# Editing a nanobody against a RovC-like DNA binding domain

A helical methionine offers its flexible, nonpolar side chain at the heart of this site, with an aspartate one turn away. The target is a bacterial T6SS transcription factor RovC-like DNA binding domain-containing protein, possibly a single domain of it, and the binder is a nanobody. Every structure and outcome here is computed, and none rests on a binding measurement.

Target sequence: MRVTISSLQDVPPQGAVVTEYDRRHMTQYMRLLDAAGEGASWQEAAQIILGLDAQKEPERVRLVHDAHLERARWLSSEGYRQLAAGRTG

Starting nanobody: EVQLVESGGGVVQPGGSLRLSCAASGFTFSKYSMYWYRQAAGIERELIAYINTGGNIIYVDSVKGRFTISRDNSENTMYLQMNSLRAEDTGLYYCARGTTIRALLLLGPDDLLHWGQGTLVTVSS

Folding the sequences together gives this model.
Amino acid sequence: MRVTISSLQDVPPQGAVVTEYDRRHMTQYMRLLDAAGEGASWQEAAQIILGLDAQKEPERVRLVHDAHLERARWLSSEGYRQLAAGRTG
Amino acid sequence: EVQLVESGGGVVQPGGSLRLSCAASGFTFSKYSMYWYRQAAGIERELIAYINTGGNIIYVDSVKGRFTISRDNSENTMYLQMNSLRAEDTGLYYCARGTTIRALLLLGPDDLLHWGQGTLVTVSS
């Protein structure tokens, strides 16, 4: 199996603005939101979407998965929508 | 057979508005996340908006505040309302269907979006 995920950090850059890291990983964020909505486990989502082996590094993989899902939820949340409406409007 | 058909493109002046539609068939529309992408000449397709089955919506910076994505599951149709259009918005606009996590498991991380044919938007004075 070939892993094609590049530049994946353990935790996305934090902040109230969309970063270049966020733009490069937008597809993965959206897929993480979809997986959560389908009831997939963090292990399944991390392996399938992020290319991480949850059996070898379960603590790190969970941290990476959860941090990226939290960022994805922020991107889709009222906070980002408020910034979009108020700052780019 | 999965089909996505975009419509509503055209030629408009800067500052104008267009409403794009994506009519879907061949699958259970309400079960899938949907995307709008666009492609300017000589550039890779770029994501512009996302809407999932739970109502989560994401816009990229360049269109937020100007574009509104929506869906009507009863009509199997996704929309993109585009206001305050700029020359940089010129391009071919595609809708795309996401895939389920189970399908990603079987196919791997490669290209898993199903695409429409595109509708052309030209913003020109």

Numbering runs sequentially along each chain, with no antibody scheme. Initially, binder Y35, L47, Y50 and I58 surround that methionine, M30, while binder S33 and Y50 hydrogen bond to the aspartate, D34. In CDR3, I101, L104 and L105 gather around target I48, and framework D61 forms a salt bridge with target R23. Each variant is built on and compared with the working design, the best so far.

## 1. Y50V/N52P

In CDR2, Y50 lies against target M30 and D34, hydrogen bonding to D34 and the M30 backbone. Binder N52 grazes target L33 and D34. The predicted effect is strongly negative, and the start is retained. No reliable pose emerges. Valine cannot supply tyrosine's hydroxyl and proline may distort the loop, so either could be responsible.

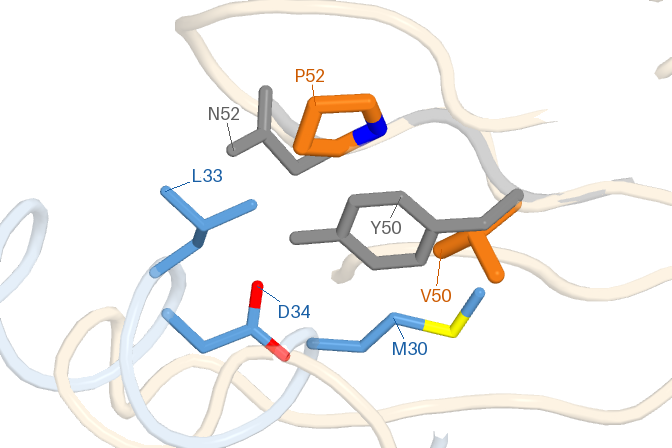
Y50V/N52P laid onto the earlier pose, with old side chains gray, new ones orange and target M30, L33 and D34 blue. Each close-up shows one of several predicted models, with close polar atoms joined by dashes; the text counts only contacts that most of the models share.

## 2. I58L

CDR2 residue I58 rests on target M26, M30, L75 and S76. This edit has a negative predicted effect and is dropped. In a shifted pose, leucine keeps those partners and adds target Y29 and L33. Touching more residues does not help, which suggests that side-chain shape matters here.

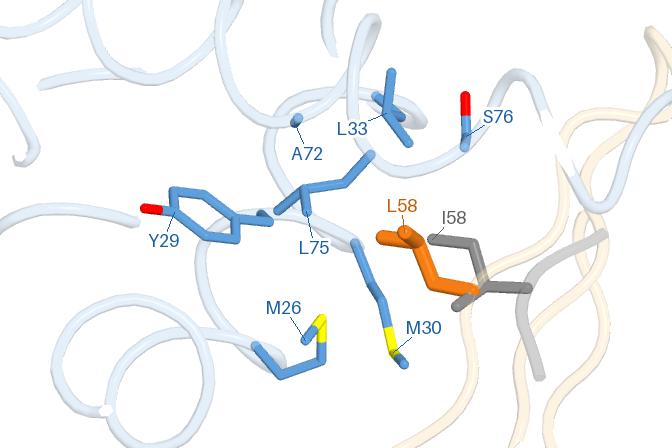
I58L among target M26, Y29, M30, L33, L75 and S76.

## 3. T53V/G98R

Neither T53 in CDR2 nor G98 in CDR3 contacts the target consistently. The predicted effect is positive, and both edits enter the working design.

V53 still has no steady partner, but R98 forms salt bridges with target D34 and E38. The pose moves, and binder A103 replaces I101 in making a backbone hydrogen bond to target E38. Arginine may help through charge or by reshaping CDR3, although its contribution is not separated from valine's.

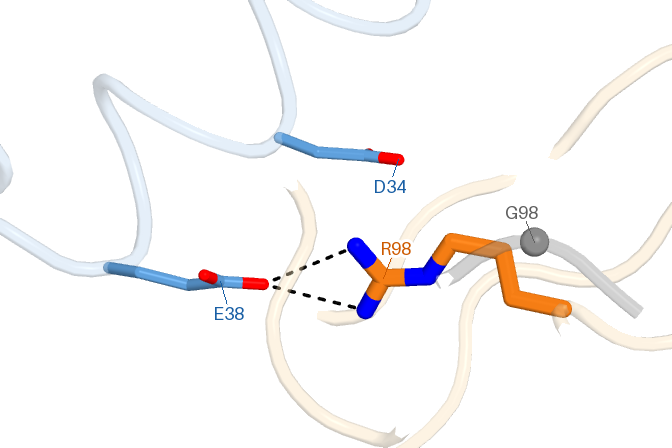
G98R with target D34 and E38.

## 4. I57H

I57, in CDR2, only brushes target L75 and S76. Histidine is rejected, with a large negative predicted effect. The binder cannot be placed with confidence. Such light contacts do not explain the loss, though isoleucine may support the local backbone.

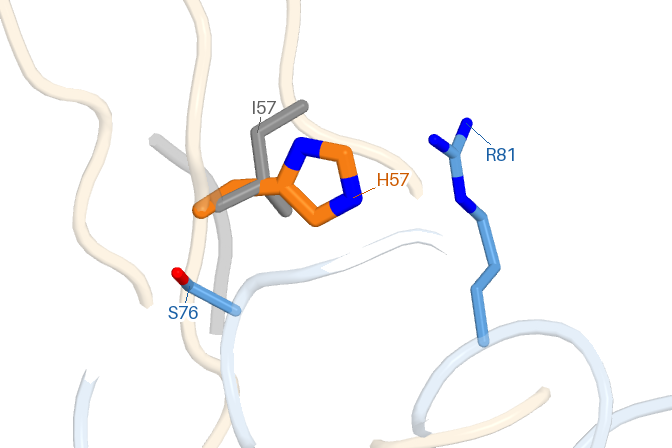
I57H with target S76 and R81.

## 5. N56Y/L104M

In CDR2, N56 leans on target L33, while CDR3 residue L104 nestles among target A35, A40, E44, A45, I48 and I49. Together the edits have a strongly negative predicted effect, and neither is kept. The complex has no dependable pose. A bulky tyrosine might crowd CDR2, or methionine might fit leucine's niche poorly.

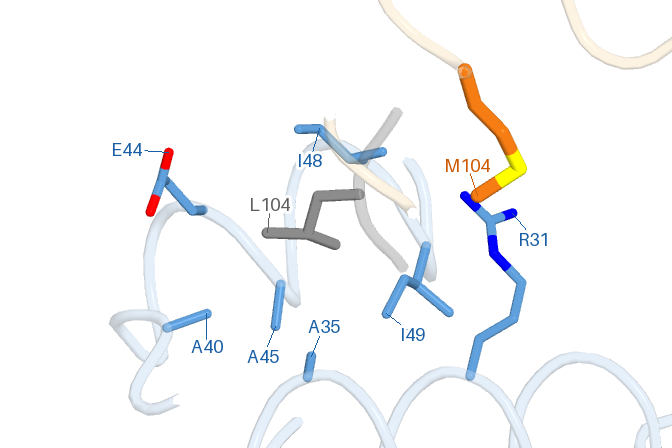
L104M laid onto the earlier pose, near target A35, A40, E44, I48 and I49.

## 6. S33N

S33 of CDR1 hydrogen bonds to target D34. The predicted effect is negative by a wide margin, so serine stays. No convincing arrangement is found. Asparagine can also donate a hydrogen bond, but it is probably too large for the space beside the aspartate.

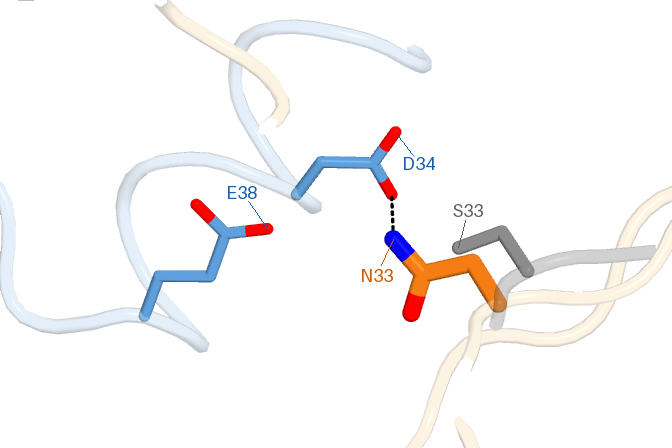
S33N with target D34 and E38.

## 7. I58E

Binder I58 now sits against target M26, L33, L75 and S76. Glutamate brings a large negative predicted effect and is discarded. Its pose is unresolved. A likely cause is the cost of stripping water from a carboxylate on a mostly nonpolar surface.

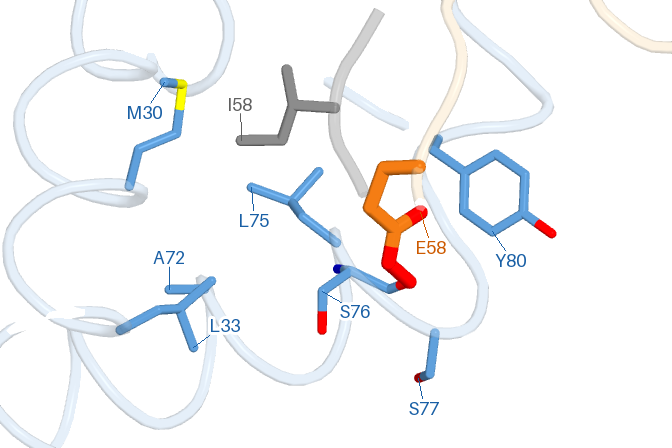
I58E with target M30, L33, A72, L75 and S76.

## 8. T99R

T99 in CDR3 has no regular partner on the target. Here the predicted effect is positive, and R99 joins the working design. Arginine makes no steady contact either, so the contacts leave the gain unexplained. An influence on loop conformation or overall charge is possible.

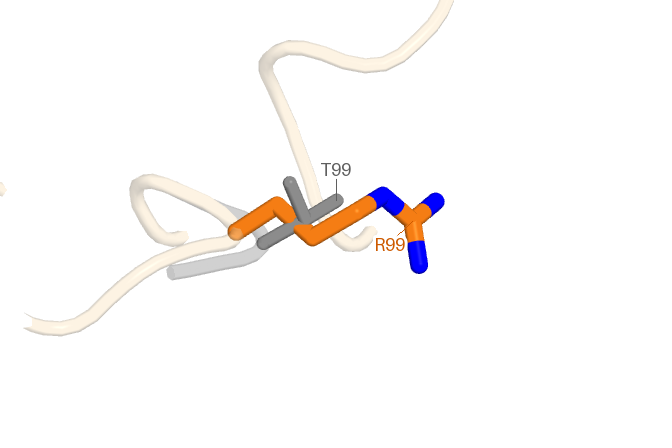
T99R, with the old binder laid onto the new pose and no target residue close enough to draw.

## 9. R98G/T100S

Binder R98 pairs with target D34 and E38, while nearby T100 has no lasting contact. The predicted effect is strongly negative, leaving the working design unchanged.

Glycine loses the salt bridges, and S100 merely skims target E38. As the pose shifts, CDR2 loses hydrogen bonds to target S76 and the M30 backbone. Removing arginine is the likelier cause, given variant 3, but T100S may contribute.

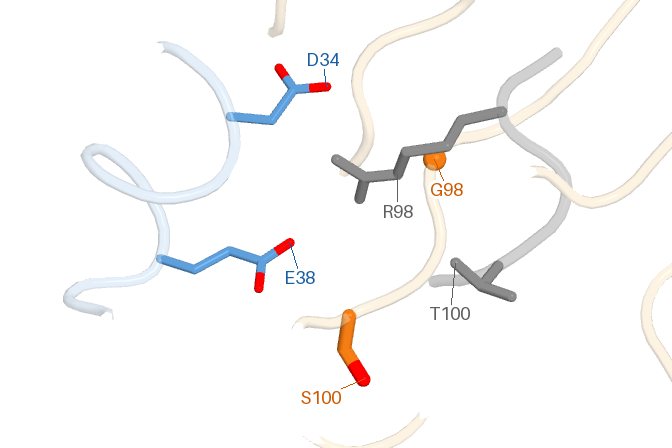
R98G/T100S with target D34 and E38.

## 10. Y35L/I57E

Y35 in CDR1 presses on target M30, and the backbone of binder I57 hydrogen bonds to target S76. A large negative predicted effect rules this pair out. No trustworthy pose results. Leucine may cover the methionine less well than a ring does, or glutamate may unsettle CDR2, as histidine perhaps does at the same position.

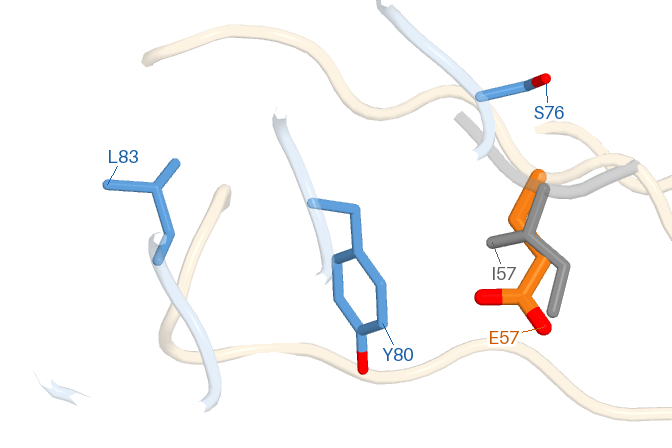
I57E with target S76, Y80 and L83.

## 11. I58V/L112D

Binder I58 meets target M26, L33, L75 and S76, and L112 in CDR3 lightly touches target T27 and R31. The predicted effect is negative, and both edits are set aside.

V58 reaches only target M30 and S76, and D112 finds no steady partner. The altered pose adds a hydrogen bond from binder Y35 to target D34 but breaks the salt bridges of binder R98. Valine may underfill its patch, though the new charge could also matter.

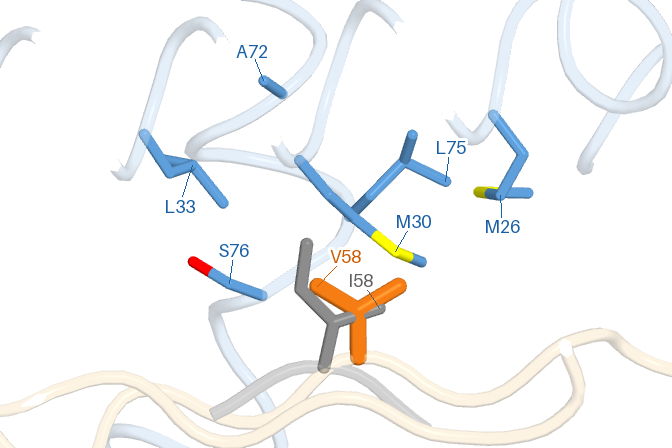
I58V among target M26, M30, L33, L75 and S76.

## 12. R98G/A103R

In CDR3, R98 bridges to target D34 and E38. Binder A103 lies on target D34 and A35, with a backbone hydrogen bond to E38. This variant is not kept, as its predicted effect is strongly negative.

G98 just grazes target R31, and R103 holds no contact. The binder repositions, and its Y50 loses the hydrogen bond to the target M30 backbone. Glycine may loosen the loop, and arginine may not fit where alanine sits.

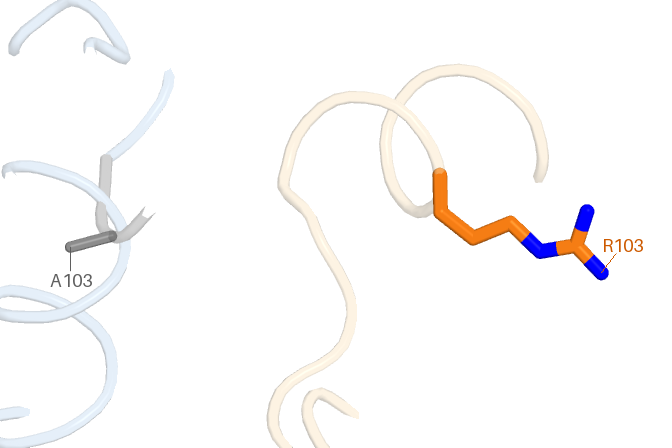
A103R, with the old binder laid onto the new pose and no target residue within drawing range.

## 13. I58L/L104A

Binder I58 covers target M26, L33, L75 and S76, while binder L104 occupies the patch around target A35, A40, I48 and I49. The predicted effect is large and negative, so the working design stands.

In a changed pose, L58 touches target M30, L75 and S76, but A104 scarcely reaches target I48. Lost nonpolar packing in CDR3 plausibly adds to the cost seen earlier for I58L alone.

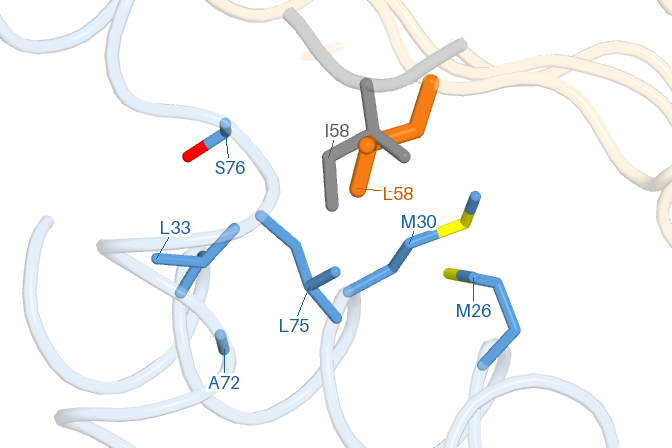
I58L with target M26, M30, L33, L75 and S76.

## 14. I58M/R102A

Binder I58 again starts against target M26, L33, L75 and S76, and R102 in CDR3 has only glancing contact with target E38. Neither edit survives a strongly negative predicted effect. The binder's placement is uncertain. Methionine lacks isoleucine's compact branching, and alanine removes a positive charge near an acidic residue; either might hurt.

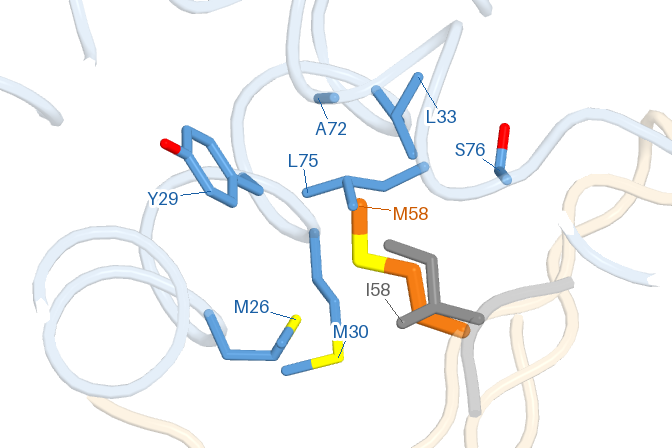
I58M among target M26, Y29, M30, L33, L75 and S76.

## 15. Y35D/L107F

Binder Y35 rests on target M30, whereas L107 in CDR3 makes no consistent contact. The predicted effect is sharply negative, and the pair is dropped.

Neither new side chain engages the target steadily. The pose shifts, with binder R98 losing its salt bridge to target E38 and approaching target R31. Replacing a ring with a charge beside the methionine is the more evident suspect, but L107F is not tested separately.

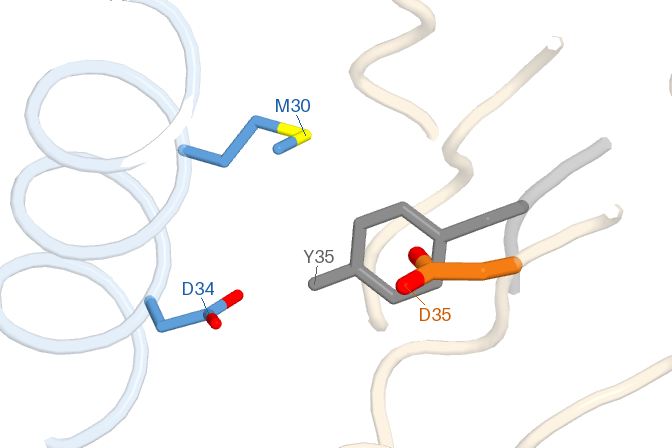
Y35D with target M30 and D34.

## 16. N56Q/L112V

Binder N56 contacts target L33 and hydrogen bonds to S76, while binder L112 brushes target T27 and R31. The pair has a positive predicted effect and is carried forward.

Q56 only skims target L33 and S76, and V112 has no steady contact. In the new pose, binder I58 regains target M30. Binder R98 gives up its salt bridges and lies against target R31, despite their like charges. The edited residues' contacts do not explain the gain, which may come from better overall seating.

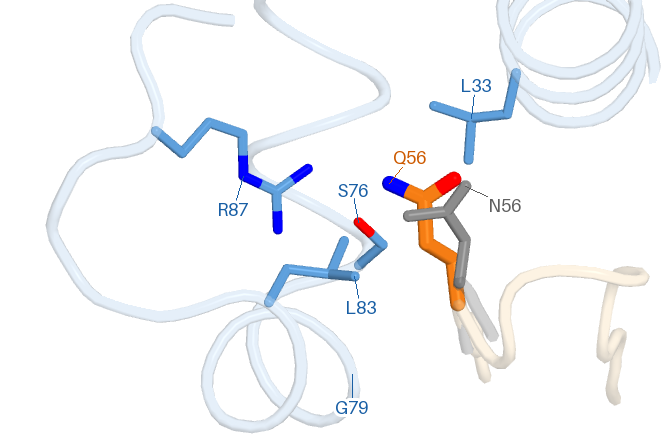
N56Q with target L33, S76 and G79.

## 17. G54Q/I58L

In CDR2, G54 has no steady partner, and I58 spans target M26, M30, L33, L75 and S76. The predicted effect is negative, so neither edit is adopted.

Q54 grazes target G37, L58 loses target M26, and framework K64 gains a hydrogen bond to target Y80. The result fits a preference for isoleucine's shape, although G54Q may share the cost.

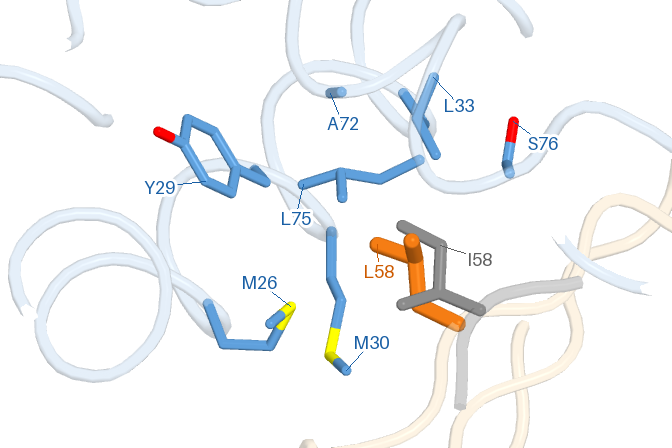
I58L with target M26, Y29, M30, L33, L75 and S76.

## The final design

Variant 16 is the best overall. It carries T53V/N56Q/G98R/T99R/L112V, whose combined predicted effect relative to the start is strongly positive, and its interface is modelled with confidence.

Final sequence: EVQLVESGGGVVQPGGSLRLSCAASGFTFSKYSMYWYRQAAGIERELIAYINVGGQIIYVDSVKGRFTISRDNSENTMYLQMNSLRAEDTGLYYCARRRTIRALLLLGPDDVLHWGQGTLVTVSS

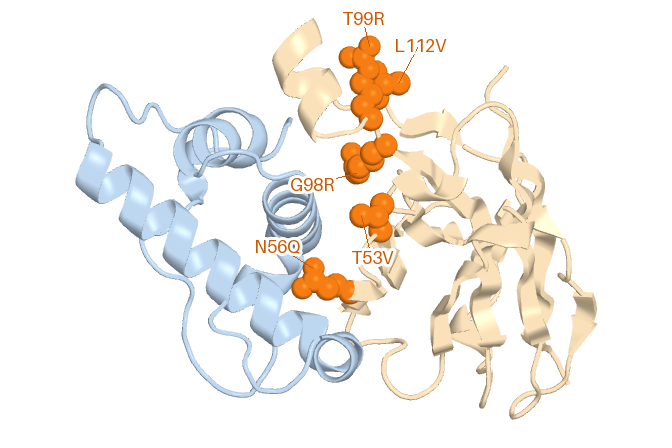
The whole final complex, with the target pale blue, the binder pale orange and side chains that differ from the start as orange spheres.

## What this target wants from a binder

The predictions favor nonpolar cover for target M30, supplied by aromatic Y35 and Y50 together with L47 and I58. Isoleucine is preferred at binder position 58: leucine and glutamate fare worse alone, as do valine and methionine in paired edits. Target D34 takes hydrogen bonds from the hydroxyls of binder S33, Y35 and Y50, with small serine clearly favored over asparagine.

CDR3 supplies another nonpolar patch, with I101 on target A35 and both L104 and L105 on target I48. Salt bridges surround these patches in the final model, joining binder D61, K64, R102 and D111 to target R23, E78, E44 and R31, respectively.

Arginine is favored at binder position 99, whose backbone ultimately hydrogen bonds to target R31. It is probably favored at 98 too, although that evidence comes from paired edits and its salt bridges prove dispensable.

The predictions argue against replacing the binder's central tyrosines or I57, putting a carboxylate at 58, and, less certainly, changing L104. The gains come from positions with light or no initial contact, while the residues around target M30 and the hydroxyls facing D34 are preserved.